Student: The target is a cell division protein from Streptomyces.

Target sequence: MSVVEQHARAHIFTEDVPDDVGAVPVVLRYDSLQDPRAVMVDLPGPHEWTFPRSLLEQGLRAPAGSGDVRVWPCGRVQAVIEFHSTRGVSVVQLDTKAVLRFLKRTYRASPAAVAHG

Starting binder: MSNKSKKEALERRRRKLKRLLQFIKRILKDSAPEETVDELEMLIDLVDDSDDPDKVVDEVLEFIRENWGEQFYQQIKHIVDLFVN

Predicted structure:
């Protein structure tokens, strides 16, 4: 099985949410058989977003964007992801450790790593 | 536009901006002394009764620039600009 699911908690801001609901569950997802270069983020709603894994890698070091997704680090321990749609923007704050753990797991599930094992 | 409708729009604006500033406080709280975060909270609370809540946001941004520095200010201003048009 080539699927990676990393559960995390995030704070999300959107214009449409009337009350603060605190930290909410999100899922980081990778499937090397579907697309080894892409990752997915599942937000409550539900909303699914797919974007390049390289964007996460770049965005943990400095602001980076690809299409409707922008990623940037905030301090040393937080990552921020912006999801831009025609309905508005969602800003998601995650712990950097959760993103790094997810990325490490995707490297182990990548085709090059599987081919040697 | 009636006075009642204008009051309702102002209250909606206050709630939106309060939520945004509370989200920002959560981003910033681990990178400053507790007393600085408490002062930020007091400024954010001014939104509740302000006749011009957008001006309170400007004051909060300037407080952030003074106390967290220019790099945090620019990142936070970017977030504010996404929602305050």
């Amino acid at each position: 099985m080539s699927v990676v699911e990393q559960h995390a908690r995030a704070h999300i801001f959107t214009e449409d949410v009337p009350d603060d609901v605190g930290a909410v569950p999100v899922v980081l997802r990778y499937d090397s058989l579907q697309d080894p270069r892409a990752v997915m983020v599942d937000l409550p709603g539900p909303h699914e977003w797919t974007f390049p894994r390289s964007l996460l890698e770049q965005g943990l070091r400095a602001p980076a964007g690809s299409g409707d997704v922008r990623v940037w680090p905030c301090g040393r321990v937080q990552a921020v992801i912006e999801f831009h749609s025609t309905r508005g923007v969602s800003v998601v704050q995650l712990d950097t450790k959760a993103v790094l753990r997810f990325l490490k797991r995707t490297y182990r599930a990548s085709p090059a790593a599987v081919a040697h094992g | 536009m009636s006075n009642k409708s204008k009051k309702e729009a102002l209250e909606r604006r206050r709630r939106k901006l309060k939520r945004l500033l509370q989200f920002i406080k959560r981003i910033l709280k681990d990178s400053a002394p507790e007393e600085t975060v408490d002062e930020l909270e007091m400024l954010i609370d001014l939104v509740d009764d302000s006749d011009d809540p957008d001006k309170v946001v400007d004051e909060v941004l300037e407080f952030i620039r003074e106390n967290w520095g220019e790099q945090f200010y620019q990142q936070i201003k970017h977030i504010v600009d996404l929602f305050v048009n």

Tutor: All structures and binding changes here are computed predictions, not measurements.

Student: Is the p.Lys16His + p.Leu20Trp mutant predicted to be the better binder?

Tutor: No, predicted far worse, so the start remains our reference. In binder helix 1, Lys16 forms a salt bridge with target Glu15, while His16 has no steady partner. Trp20 meets target Phe13 as leucine does. Either the lost charge pair or the added bulk could be responsible.

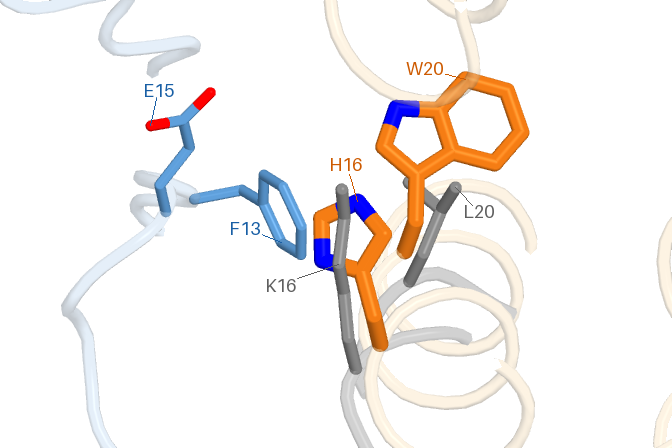
Mutations p.Lys16His + p.Leu20Trp near target Phe13 and Glu15, with old side chains gray, new ones orange and target residues blue. Only one of the repeated predictions is pictured each time, with dashes for its possible hydrogen bonds; the text follows the consensus of the predictions, so the two can differ.

Student: Is p.Arg19Lys + p.His78Lys expected to bind more strongly or more weakly than the reference?

Tutor: More weakly, as modelled. Binder Arg19, in helix 1, hydrogen-bonds to the target loop's backbone at Thr14, Glu15 and Val17. Lysine keeps only the Val17 bond, though it pairs with target Asp19. In binder helix 4, Lys78 loses histidine's hydrogen bonds to target Arg70 and Glu82.

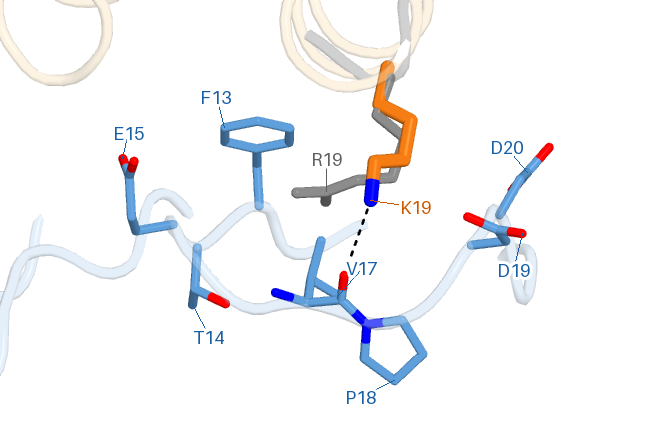
Mutation p.Arg19Lys with target Thr14, Glu15, Val17 and Asp19.

Student: Does p.Arg19Lys + p.Phe83Val improve predicted binding?

Tutor: It appears not; predicted binding worsens. Binder Lys19 again makes only some of arginine's backbone bonds. In helix 4, binder Phe83 spans target Phe13, Val89 and Val91, whereas the smaller valine reaches just Phe13.

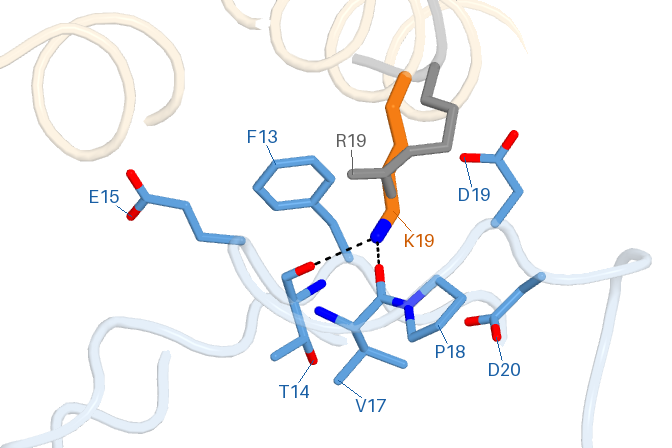
Mutation p.Arg19Lys beside target Phe13, Thr14, Val17 and Asp19.

Student: Is p.Phe23Tyr + p.Gln75Met predicted to bind better?

Tutor: No, predicted comparable, so the reference stays. In helix 1, binder Tyr23 keeps the ring's contacts with target His11, Ile12, Phe13 and Val91, adding hydrogen bonds to the target backbone. In helix 4, Met75 lies against target Trp72 as glutamine does. The new bonds may merely repay the cost of taking a hydroxyl out of water.

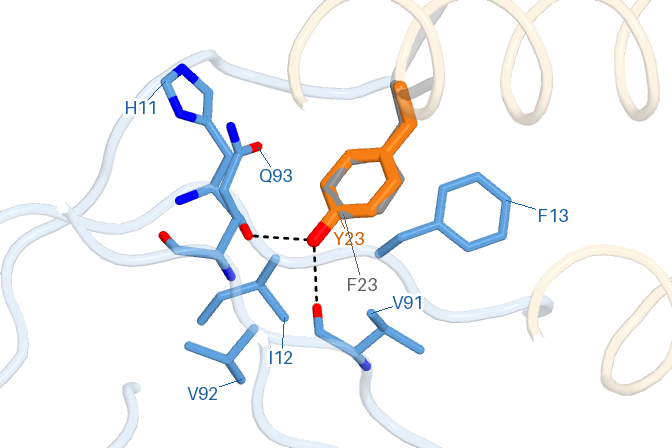
Mutation p.Phe23Tyr among target His11, Phe13, Val91 and Gln93.

Student: Which describes p.Lys16Tyr + p.Arg26Ile, a stronger predicted binder or a weaker one?

Tutor: A stronger one by prediction, and it becomes the reference. Binder Tyr16 rests against target Phe13 and Glu15, while Ile26, also in helix 1, maintains contact with target His11. Salt bridges to target Glu15 and Asp20 disappear, suggesting that packing can replace charge pairing here, though neither mutation is tested alone.

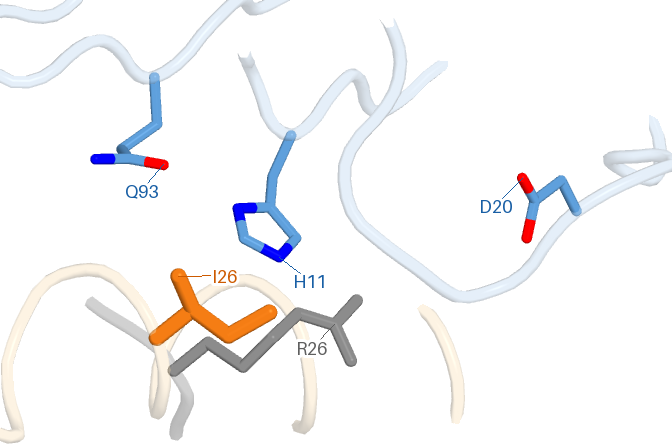
Mutation p.Arg26Ile with target His11, Asp20 and Gln93.

Student: Is the modelled binder improved by p.Phe23Ile + p.Phe83Trp?

Tutor: It appears not; predicted binding is far worse. Of phenylalanine's broad patch, binder Ile23 retains only target Phe13. Trp83 adds a hydrogen bond to target Val89's backbone, but binder Tyr16, Arg19 and Leu20 all lose target Phe13, so the surrounding packing seems disturbed.

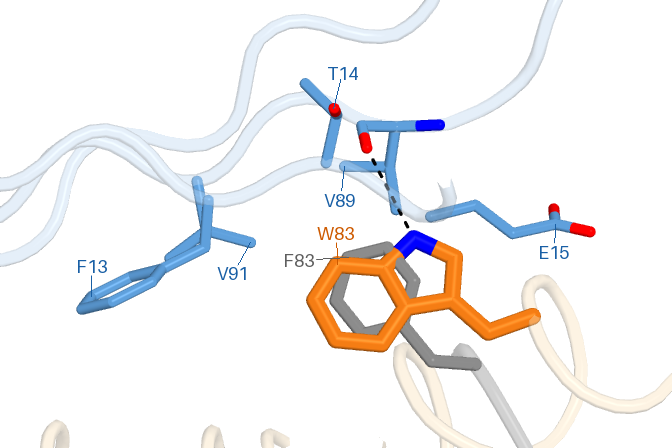
Mutation p.Phe83Trp near target Phe13, Val89 and Val91.

Student: Do the predictions make p.Ile27Trp + p.Phe83Tyr the better binder?

Tutor: No, predicted much worse. In helix 1, binder Trp27 keeps target Cys74 and Gln93 and adds Trp72, Val80 and Val91. Binder Tyr83 gains bonds to the backbone of target Phe13 and Val89. These richer contacts do not explain the drop.

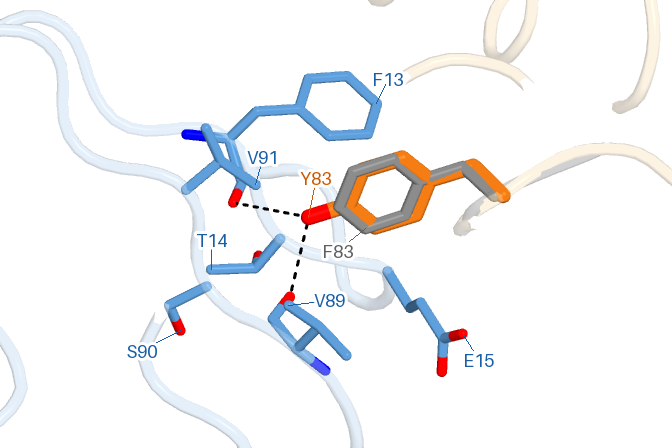
Mutation p.Phe83Tyr beside target Phe13, Glu15, Val89 and Val91.

Student: Is p.Leu20Tyr + p.Phe83Ile computed to bind more strongly or more weakly?

Tutor: Far more weakly, by prediction. Binder Tyr20 still touches target Phe13, but Ile83 gives up target Glu15, Val89 and Val91. As with valine, a smaller side chain probably cannot span this patch, although Tyr20 may contribute to the loss.

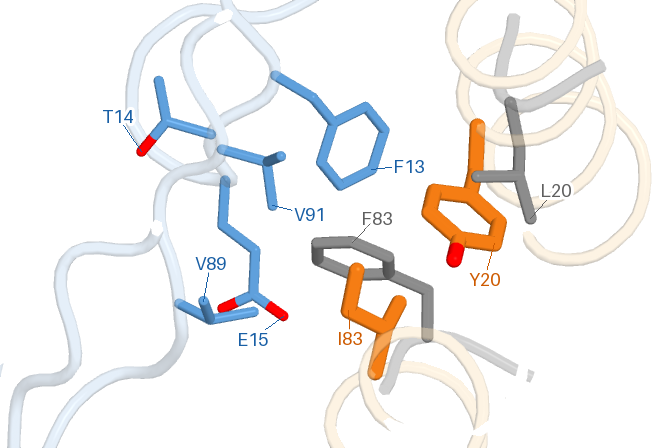
Mutations p.Leu20Tyr + p.Phe83Ile with target Phe13, Val89 and Val91.

Student: Is p.Ile27Leu + p.Leu82Val expected to improve the binder?

Tutor: It appears so, and this mutant becomes the reference. Binder Leu27 keeps isoleucine's partners, target Cys74 and Gln93. In helix 4, Val82 settles against target Val89, which leucine only grazes, and binder Ile26's backbone gains a bond to target Gln78. A subtle change in fit is plausible, but neither mutation can take sole credit.

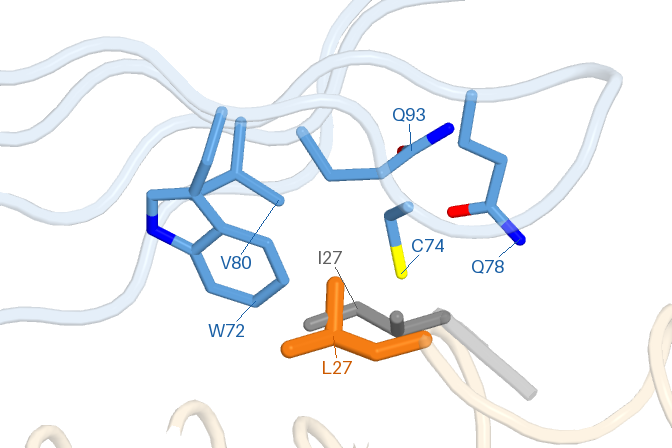
Mutation p.Ile27Leu among target Cys74, Gln78 and Gln93.

Student: Is p.Phe23Met + p.Ile26Leu predicted to beat the reference?

Tutor: No, predicted far worse. Binder Met23 holds only target Phe13, and Leu26 shifts from target His11 to Phe13, losing the backbone bond to Gln78. Together with the Ile23 mutant, this suggests that covering these strands takes an aromatic ring.

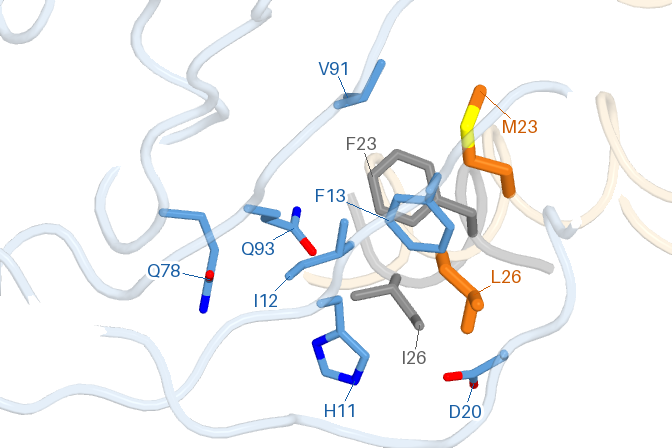
Mutations p.Phe23Met + p.Ile26Leu near target His11, Phe13, Gln78 and Val91.

Student: For p.Leu27Gln + p.His78Asn, is predicted binding stronger or weaker?

Tutor: Much weaker, as computed. The polar binder Gln27 keeps target Gln93 but loses Cys74, and Asn78 loses the hydrogen bond to target Glu82. Binder Tyr16 and Arg19 also shed contacts with the target loop, so the effects seem to spread.

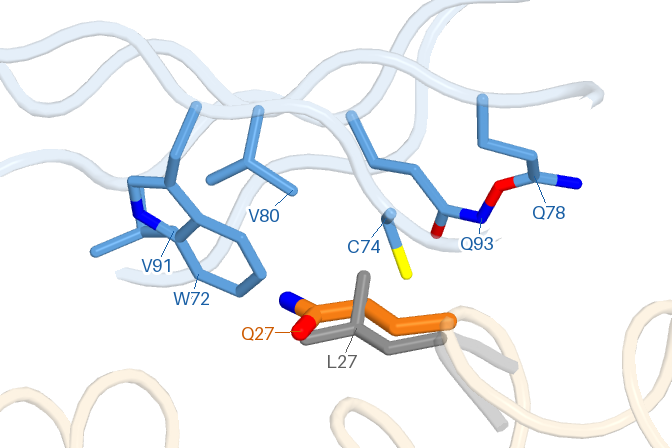
Mutation p.Leu27Gln with target Cys74, Val80 and Gln93.

Student: Does p.Tyr16Ala + p.Leu27Phe help modelled binding?

Tutor: It appears not; predicted binding falls sharply. Binder Ala16 no longer reaches target Phe13 or Glu15, while Phe27 adds target Val80. Losing the tyrosine may be costly, and a ring at binder position 27 may fit poorly, as the Trp27 mutant also hints.

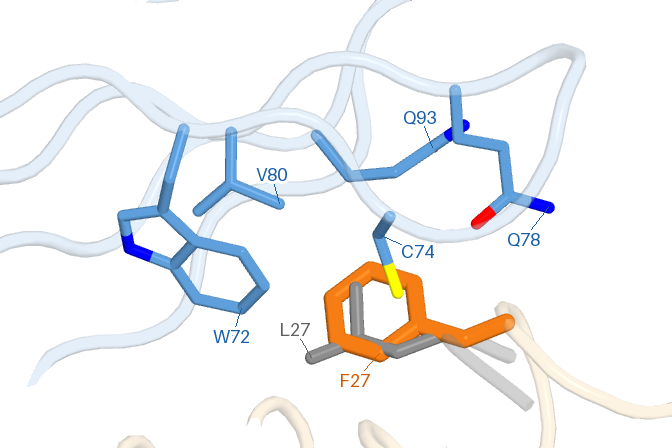
Mutation p.Leu27Phe beside target Cys74, Val80 and Gln93.

Student: Is p.Ile26Arg + p.Phe72Ala expected to be the better binder?

Tutor: No, predicted worse. Binder Arg26 hydrogen-bonds to target His11 but lacks the backbone bond to Gln78. In helix 4, Ala72 loses the ring's packing against target Cys74 and Gly75, and binder Leu27 loses Cys74 too, probably leaving that patch less covered.

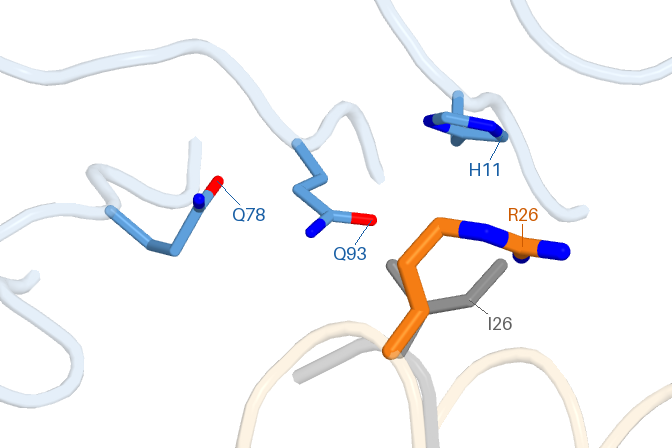
Mutation p.Ile26Arg near target His11, Gln78 and Gln93.

Student: Does p.Tyr16Val + p.Arg19Met give a stronger or a weaker predicted binder?

Tutor: A far weaker one, as modelled. Binder Val16 only brushes target Phe13 and Glu15. Met19 lies along the target loop, but its side chain cannot donate arginine's hydrogen bonds to the backbone. Both losses could matter.

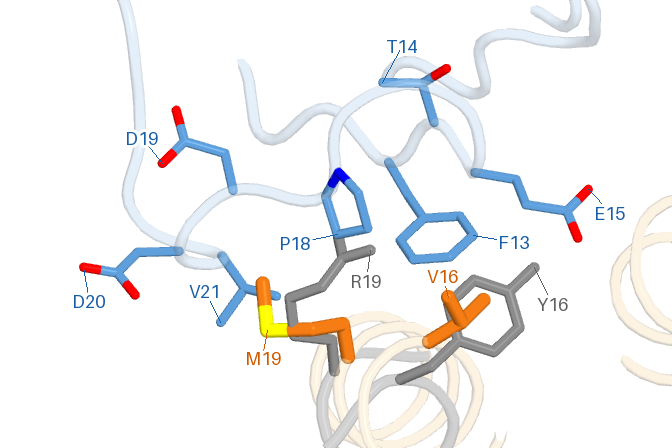
Mutations p.Tyr16Val + p.Arg19Met with target Phe13, Glu15, Pro18 and Asp19.

Student: Is predicted binding improved by p.Arg19Val + p.Ile26Gln?

Tutor: It appears not; it is predicted to worsen. Binder Val19 loses the backbone bonds and now touches target Val89 and Val91, among others, while Gln26 meets target His11 and Phe13. The whole binder sits differently, so individual contacts are hard to interpret.

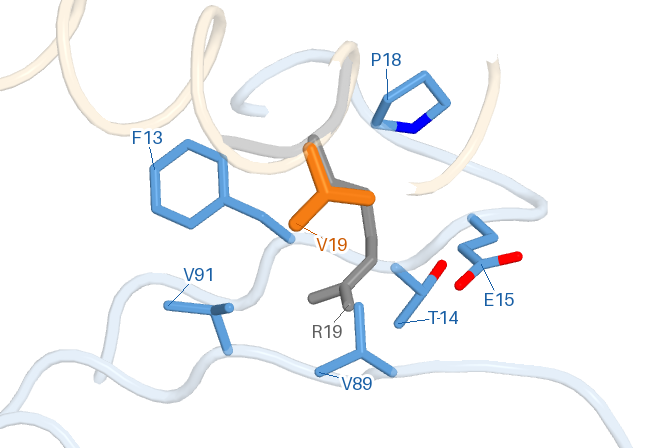
Mutation p.Arg19Val near target Phe13, Val89 and Val91, with the old binder overlaid on the new pose.

Student: Is p.Ser31Asp + p.Val82Leu predicted to bind better?

Tutor: Yes, predicted better, and both mutations are kept. In a binder loop, Ser31 scarcely reaches target Gly75, whereas Asp31 hydrogen-bonds to target Arg76's backbone. The restored binder Leu82 keeps target Val89, and binder Gln75 gains a bond to target Pro73's backbone. The new loop contact may help, though its effect is not isolated.

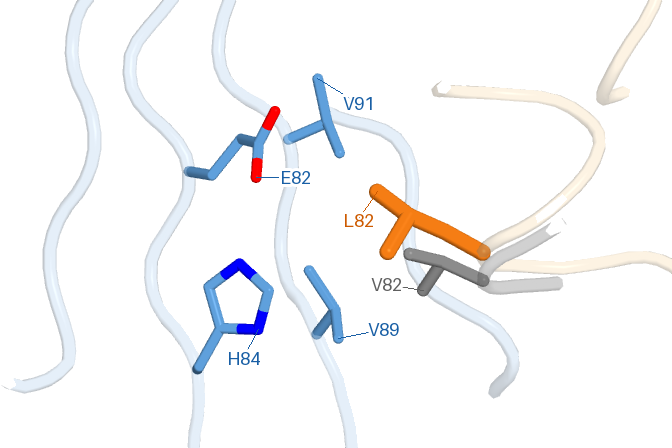
Mutation p.Val82Leu among target Glu82, His84, Val89 and Val91.

Student: Which design ranks highest overall?

Tutor: That mutant, predicted to bind far better than the start, from which it differs by p.Lys16Tyr + p.Arg26Ile + p.Ile27Leu + p.Ser31Asp. Its interface is modelled with confidence.

Final binder: MSNKSKKEALERRRRYLKRLLQFIKILLKDDAPEETVDELEMLIDLVDDSDDPDKVVDEVLEFIRENWGEQFYQQIKHIVDLFVN

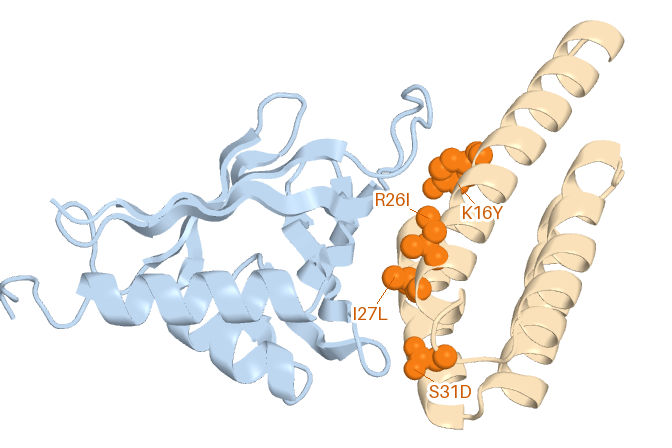
The final complex, with the target pale blue, the binder pale orange and side chains that differ from the start as orange spheres.

Student: What does this target want from a binder?

Tutor: The predictions favor surrounding target Phe13 with binder Tyr16, Arg19, Leu20, Phe23 and Phe83. Arginine also bonds to the target loop's backbone, and the phenylalanines extend across the strands to target Val91. Tyrosine seems tolerated at binder position 23.

Nearby, they favor aliphatic binder residues: Ile26 against target His11, Leu27 against Cys74 and Gln93, Ile79 against Trp72, and leucine or valine at 82 against Val89. Binder Phe72 covers target Gly75, while binder Asp31, Gln75 and His78 supply hydrogen bonds.

Because the mutations come in pairs, advice on single positions is inference. Still, the predictions disfavor replacing binder Arg19 or His78, removing the rings at 16, 23 or 72, placing aromatics at 20 or 27, and making Phe83 either smaller or larger, even when that adds contacts.